Substitutions in a minibinder against a DUF1269 domain protein

The target is a DUF1269 domain-containing protein from Micrococcales.

Target sequence: MLGDVAFVVVELRSAYPGPPVLEPLLRQVEDGTLRVLDFLVVRRDAAEGHRITEVDGDDFSLAGLPLYAPGLISLDDVRHFLPWVPPGAVAAVILVEQRWDIRFIREVEDAGDRILATQAIPSAVANAALVATLGTSP

Starting binder sequence: NEQLELMKEVLGEIFDQYAEEVKSGKYTRREANTLFAFDFKEKMAERGYDAEPYTLAARLYFVLRLAQQ

Structure prediction before any mutation:
């Protein structure tokens, strides 16, 4: 089962992601707070076109950052985000799974204890409950 | 339930076609995944089910199963 999934779209300074994007991302993966599902680079042409560059873990420095589901970002997703990318610019489109529990679970299990359950509550549900509570408080 | 069983059937039914198109080089994984999820939703709609909420699940099914081959 996947945790919360999110897109992150980052304008790049060059045709490839460099240390300013990769190092923070890799640190989060190593800390166990997220997992990278998929990662691609898109260049928006000045008019209407775009080009996608694959950053498969086998072929690039990004290979130190394994992709769990290469290809999961669809062409429809790219087209959806393209308007946010300035004409002529290059952006990384990154799909991540938030894994708050990885480091915690690993450390607890390494100490010899066992996690019996976790359960997430979607943020929209939690926020709706807060609004209802605050709106009815005497 | 009936919708879940139908979804499993449709996903399995169309997988081989798109997997072969990737293997032959006709489509990249990303192109095939895009078309696969669309085809899945259209086939579900023909049976009276709105499968839009399951788009990500269908895409995940495809790319993970493809990787196992």
């Amino acid at each position: 089962m996947l945790g919360d999934v999110a897109f992150v779209v980052v304008e790049l300074r060059s045709a490839y992601p460099g240390p300013p994007v990769l190092e923070p991302l890799l640190r989060q993966v190593e800390d166990g707070t997220l997992r990278v599902l998929d990662f691609l680079v898109v260049r928006r042409d000045a008019a209407e076109g775009h080009r996608i560059t694959e950053v498969d873990g086998d072929d690039f420095s990004l290979a130190g950052l394994p992709l769990y589901a290469p290809g999961l970002i669809s062409l429809d997703d790219v087209r959806h985000f393209l308007p946010w990318v300035p004409p002529g610019a290059v952006a990384a489109v990154i799909l991540v799974e938030q894994r708050w529990d990885i480091r915690f679970i690993r450390e607890v299990e390494d100490a010899g204890d066992r996690i019996l359950a976790t359960q997430a509550i979607p943020s929209a549900v939690a926020n709706a409950a807060l609004v209802a509570t605050l709106g009815t408080s005497p | 339930n009936e919708q879940l069983e139908l979804m499993k059937e449709v996903l399995g039914e169309i997988f081989d076609q798109y997997a072969e198109e990737v293997k032959s080089g006709k489509y990249t994984r990303r192109e095939a995944n895009t078309l696969f999820a669309f085809d899945f939703k259209e086939k579900m709609a023909e049976r009276g089910y709105d499968a839009e909420p399951y788009t990500l699940a269908a895409r995940l099914y495809f790319v993970l199963r493809l990787a196992q081959q």

All structures and binding outcomes here are computed predictions, with no affinity measurements behind them.

Q: What does p.Thr34Gln + p.Arg59Val do to the starting binder?

A: The pair is predicted to be very harmful. Originally, Thr34 in the binder's second helix hydrogen-bonds to the backbone of target Leu75, while Arg59 in its third helix hydrogen-bonds to target Ser74 and forms salt bridges with Asp76 and Asp77. The variant cannot be placed reliably on the target. Valine lacks arginine's reach and charge, and glutamine may be too long to replace threonine, but their effects cannot be separated. The starting binder remains the working design.

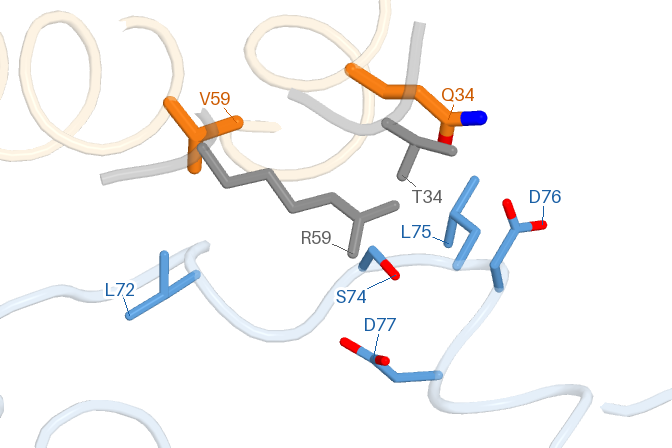
Binder substitutions p.Thr34Gln + p.Arg59Val near target Ser74, Leu75, Asp76 and Asp77, with old side chains gray, new ones orange and target residues blue. Dashes in these pictures mark polar contacts in a single prediction; the text goes by what most predictions agree on, which may be fewer bonds.

Q: How does p.Glu5Arg + p.Ala32Gly + p.Asn33Thr fare?

A: Predicted affinity decreases, and the variant is dropped. Of these binder residues, only Asn33 has a consistent target contact beforehand, a hydrogen bond to the Gly71 backbone. Afterwards the binding mode is uncertain. Losing that bond could matter, as could loosening the second helix with glycine or reversing a charge in the first.

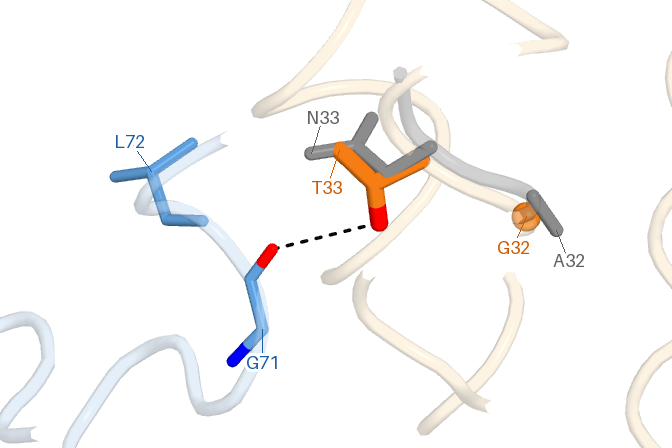
Binder substitutions p.Ala32Gly + p.Asn33Thr near target Gly71 and Leu72.

Q: What about p.Met7Arg + p.Phe38Asn + p.Thr55Asn?

A: Predicted affinity increases greatly, and this becomes the working design. Binder Phe38 has no lasting target contact, whereas Asn38 hydrogen-bonds to target Asp76, an amide being a natural partner for a carboxylate. Binder positions 7 and 55 stay out of contact. Elsewhere, binder Thr34 settles against target Ser74, and binder Arg59 gives up its salt bridge to Asp76 while gaining a hydrogen bond to the Leu72 backbone. The improvement belongs to the three substitutions together.

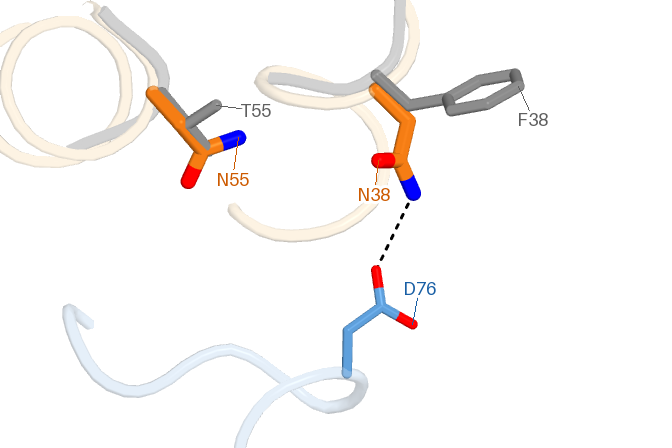
Binder substitutions p.Phe38Asn + p.Thr55Asn, shown with target Asp76.

Q: What follows from p.Arg30Leu + p.Asn38His?

A: A steep fall in predicted affinity follows, so neither is kept. Arg30, in the binder's second helix, forms salt bridges with target Asp38 and Glu54, hydrogen-bonds to the Ile73 backbone, and lies against Leu40, Gly71 and Leu75. Leucine can offer only nonpolar contact, and histidine replaces the binder's partner for Asp76. No dependable complex emerges. Losing the arginine is a plausible cause, though histidine may contribute.

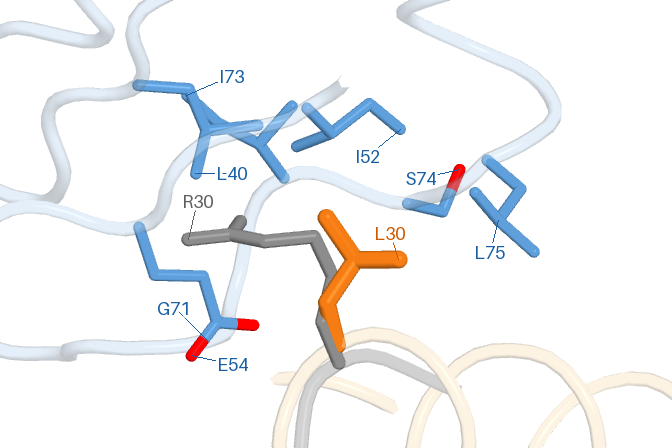
Binder substitution p.Arg30Leu among target Leu40, Glu54, Gly71, Ile73 and Leu75.

Q: What does p.Asn33Thr do alone?

A: It is predicted to be harmless, with no clear benefit, and the working design keeps Asn33. The hydrogen bond to the target's Gly71 backbone gives way to a glancing contact. Binder Asn38 also loses its bond to Asp76, and binder Val63 its contacts with Gly71 and Leu72. These interactions seem individually modest in this setting. The earlier decrease involving Thr33 may therefore reflect its companion substitutions or the different background.

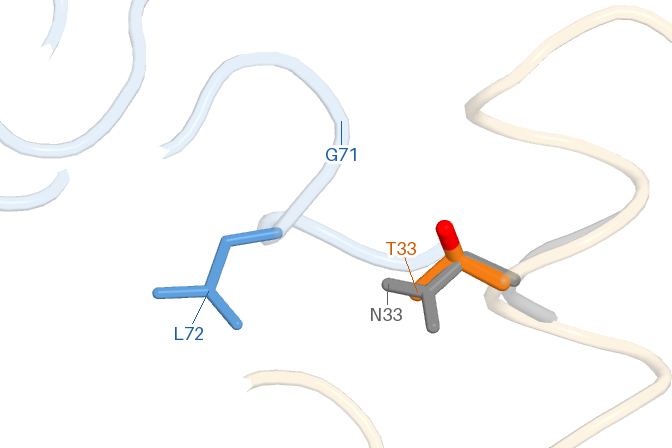
Binder substitution p.Asn33Thr beside target Gly71 and Leu72.

Q: What is the effect of p.Arg30Phe?

A: It is predicted to be severely harmful and is discarded. With no trustworthy placement for the variant, its new contacts are unknown. An aromatic ring cannot reproduce arginine's salt bridges to target Asp38 and Glu54 or its hydrogen bond to the Ile73 backbone. Because this substitution comes alone, the loss traces to binder position 30.

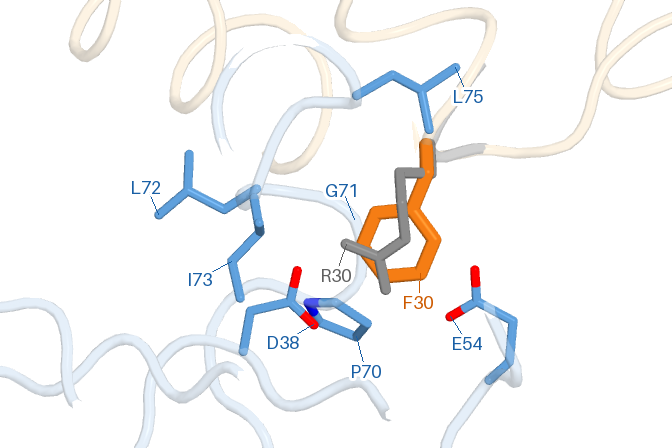
Binder substitution p.Arg30Phe, overlaid on the earlier design's pose, near target Asp38, Glu54 and Ile73.

Q: How does the design respond to p.Pro53Glu?

A: Predicted affinity increases, and Glu53 joins the working design. Neither residue at this position in the binder's third helix holds a contact with the target, so the interface does not explain the gain. Proline lacks a backbone amide hydrogen, and replacing it may suit the helix better.

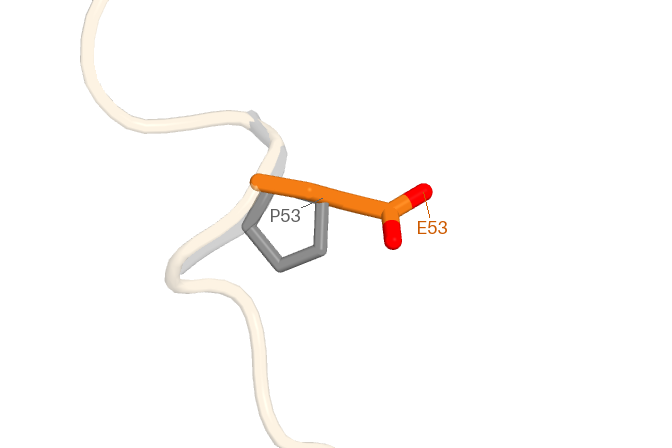
Binder substitution p.Pro53Glu, with no target residue close enough to be drawn.

Q: What happens with p.Arg59Ser + p.Leu60Ile?

A: Predicted affinity decreases sharply, and the working design stands. Binder Arg59 links the target's Leu72 backbone, Ser74 and Asp77, but the short, uncharged serine only grazes Leu72. Binder Ile60 retains leucine's contacts with target Leu2 and Leu72. Binder Leu56 loses Leu72 and Val63 loses Gly71, while Asn33 gains a hydrogen bond to the Leu72 backbone. The contacts point toward the missing arginine, although isoleucine's branched shape could share the blame.

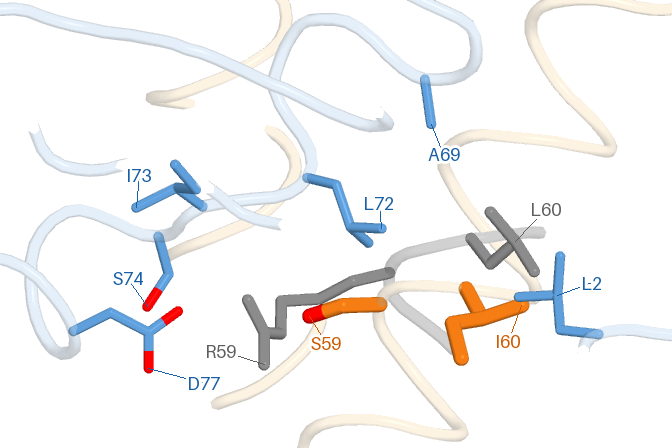
Binder substitutions p.Arg59Ser + p.Leu60Ile near target Leu2, Leu72, Ser74 and Asp77.

Q: And p.Leu56Ile + p.Leu60His?

A: This pair is predicted to be harmful and is left behind. Leu56, in the binder's third helix, rests against target Leu72, whereas Ile56 only brushes Leu2, Leu72 and Leu95. Binder His60 still meets Leu2 and Leu72, but binder Leu64 loses Tyr68. Branching close to the backbone at 56, or a polar ring at 60, may fit this hydrophobic patch less closely.

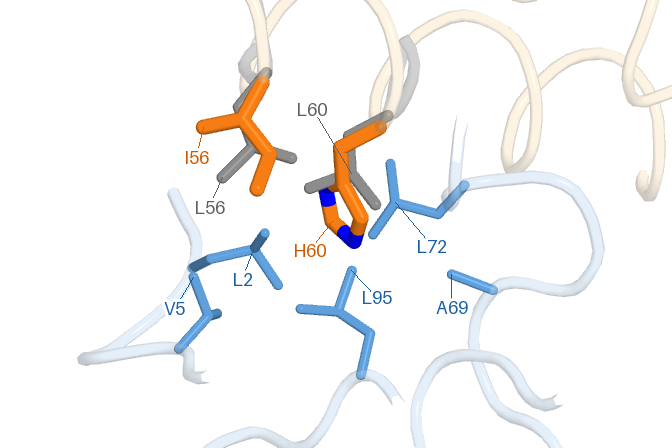
Binder substitutions p.Leu56Ile + p.Leu60His near target Leu2, Leu72 and Leu95.

Q: Where does p.Leu60Lys lead?

A: Predicted affinity is essentially unchanged, and Leu60 stays. Leucine's contacts with target Leu2 and Leu72 are replaced by light ones with Leu72 and Glu97. The binder shifts on the target, and its Leu64 loses Tyr68. Lysine's flexible chain and the nearby negative charge may compensate, suggesting that position 60 need not be strictly hydrophobic.

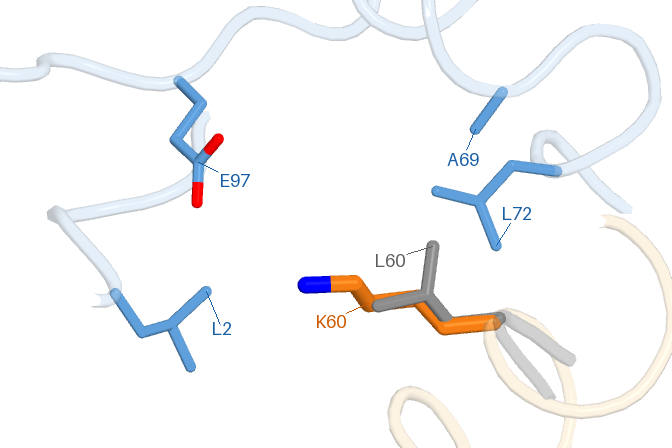
Binder substitution p.Leu60Lys near target Leu2, Leu72 and Glu97.

Q: What comes of p.Asn38Thr + p.Leu64Ala?

A: Predicted affinity goes down, so the variant is set aside. Binder Thr38 does not maintain asparagine's hydrogen bond to target Asp76. Ala64, late in the binder's third helix, loses leucine's contacts with target Tyr68 and Ala69. Both replacements may simply be too short to reach, and either could account for the decrease.

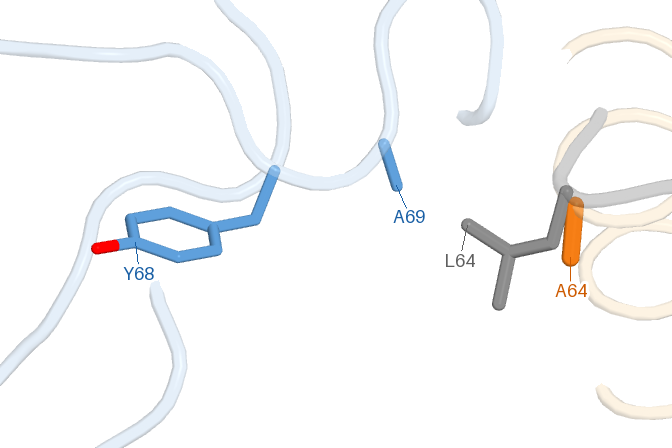
Binder substitution p.Leu64Ala beside target Tyr68 and Ala69.

Q: How does p.Leu64Lys compare with the working design?

A: It is predicted to be helpful and is carried forward. Binder Leu64 makes nonpolar contact with target Tyr68 and Ala69. Lys64 gives up Ala69 but still lies along Tyr68 and adds a hydrogen bond to its backbone. Lysine probably suits this target loop because it combines a hydrocarbon stem with a tip that donates hydrogen bonds.

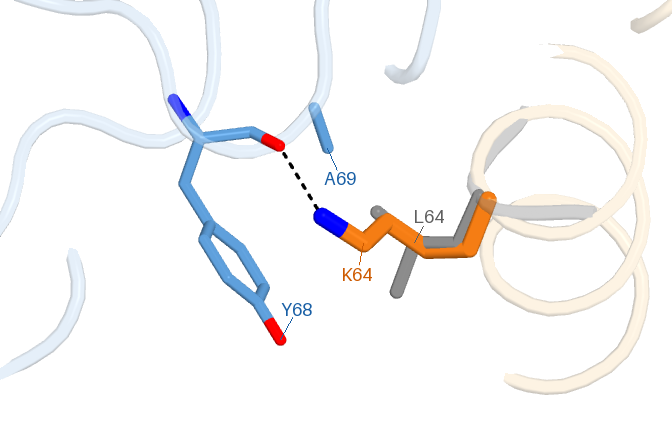
Binder substitution p.Leu64Lys near target Tyr68 and Ala69, with the old binder overlaid on the new pose.

Q: What does p.Arg30Met do?

A: It causes a large decrease in predicted affinity and is not adopted. Binder Met30 nestles against target Ile52, Ile73, Ser74 and Leu75, with a backbone hydrogen bond to Glu54. Arginine's salt bridges to Asp38 and Glu54 and its bond to the Ile73 backbone are gone. Neighboring binder Arg29 leaves target Pro70 and pairs with Glu54, but neither that nor the new packing appears to replace what Arg30 supplies.

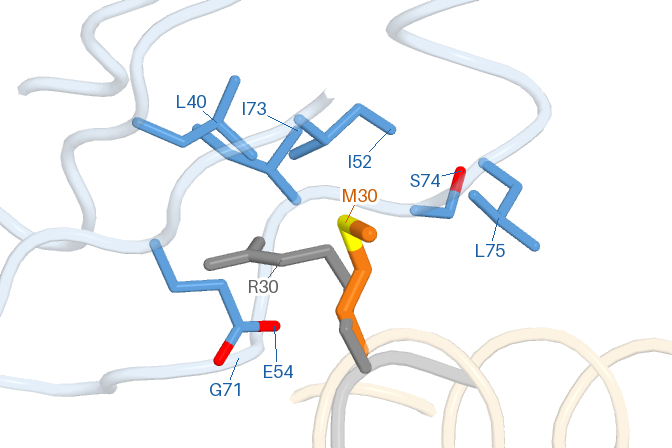
Binder substitution p.Arg30Met among target Ile52, Glu54, Ile73, Ser74 and Leu75.

Q: What is the result of p.Leu4Glu + p.Ala37Gly?

A: Predicted affinity rises, and both enter the working design. These positions, in the binder's first and second helices, have no persistent target contact before or after. Binder Asn33 gains a hydrogen bond to the target's Leu72 backbone, while binder Val63 loses Gly71. A small adjustment in how the helices sit is possible, but the contacts give no clear explanation and single out neither substitution.

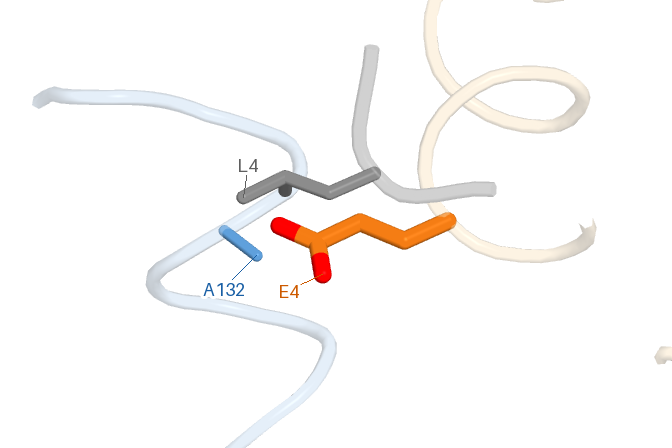
Binder substitution p.Leu4Glu, shown with target Ala132.

Q: How about p.Glu4Gln + p.Arg30Lys?

A: The combination is predicted to be strongly harmful and is not retained. Binder position 4 remains out of contact. Binder Lys30 preserves the salt bridges to target Asp38 and Glu54 and the hydrogen bond to the Ile73 backbone, while trading contact with Gly71 for packing against Glu54. Such similar contacts hardly explain so large a loss. Arginine's broad, flat guanidinium group may bridge these partners better than lysine's amine, though an effect of Gln4 cannot be excluded.

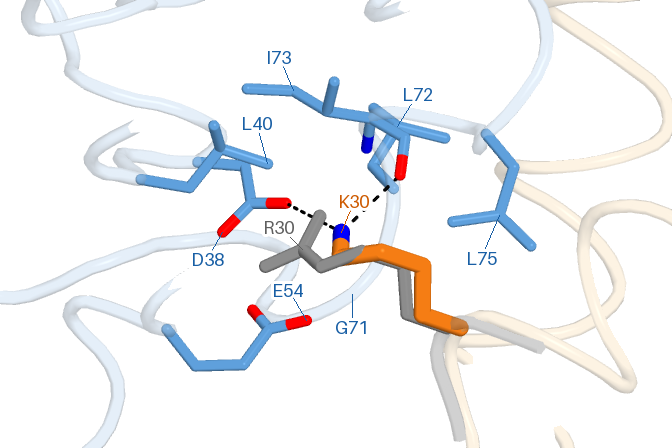
Binder substitution p.Arg30Lys among target Asp38, Leu40, Glu54, Ile73 and Leu75.

Q: What does p.Ala57Pro + p.Arg59Ala bring?

A: Predicted affinity decreases, leaving the working design as it is. Binder Ala59 makes only faint contact with target Leu72, losing arginine's backbone hydrogen bond there, its contact with Ser74 and its salt bridge to Asp77. Binder position 57 stays clear of the target, but proline could distort the third helix, so both substitutions are suspects.

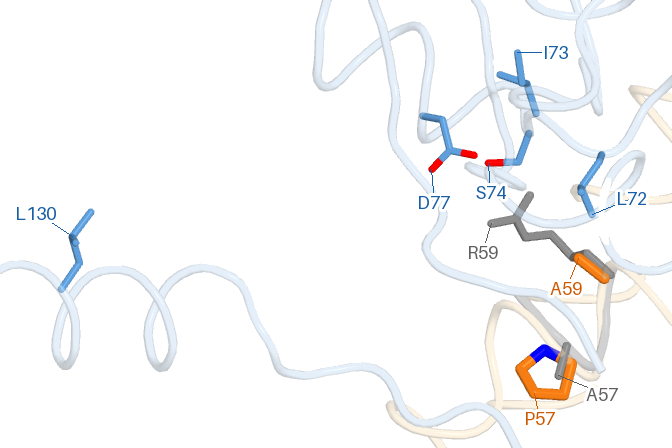
Binder substitutions p.Ala57Pro + p.Arg59Ala near target Leu72, Ser74, Asp77 and Leu130.

Q: Which design comes out best overall?

A: The best carries p.Leu4Glu + p.Met7Arg + p.Ala37Gly + p.Phe38Asn + p.Pro53Glu + p.Thr55Asn + p.Leu64Lys. Its predicted affinity is far above that of the starting binder, and its interface is modelled with confidence.

Final binder sequence: NEQEELRKEVLGEIFDQYAEEVKSGKYTRREANTLFGNDFKEKMAERGYDAEEYNLAARLYFVKRLAQQ

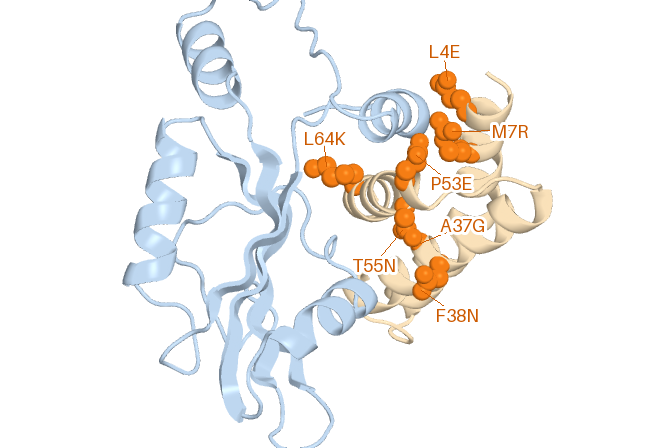
The whole final complex, with the target pale blue, the binder pale orange and side chains that differ from the start as orange spheres.

Q: What does this target want from a binder?

A: The predictions favor two helices that engage the target stretch from Tyr68 to Asp77, pairing with its backbone and acidic side chains while covering Leu72. The clearest preference is arginine at binder position 30, bridging target Asp38, Glu54 and the Ile73 backbone. Arginine at 59, reaching Asp77 and the Leu72 backbone, also looks important, though it is never replaced alone.

Around these, the predictions favor small polar binder residues: Thr34 for the Leu75 backbone, Asn38 for Asp76, and Asn33 for the Gly71 and Leu72 backbones, with threonine tolerated at 33. Binder Leu56, Leu60 and Val63 supply nonpolar cover for Leu72, although 60 also accepts lysine. At 64, lysine is preferred to leucine, probably because it both lies against Tyr68 and bonds to its backbone. Positions outside the interface matter too, as Glu53 shows.

The predictions argue against hydrophobic residues at 30 and against assuming that lysine can stand in for arginine there. Less firmly, since these changes come in combinations, they discourage short side chains at 59 and 64 and proline within the third helix.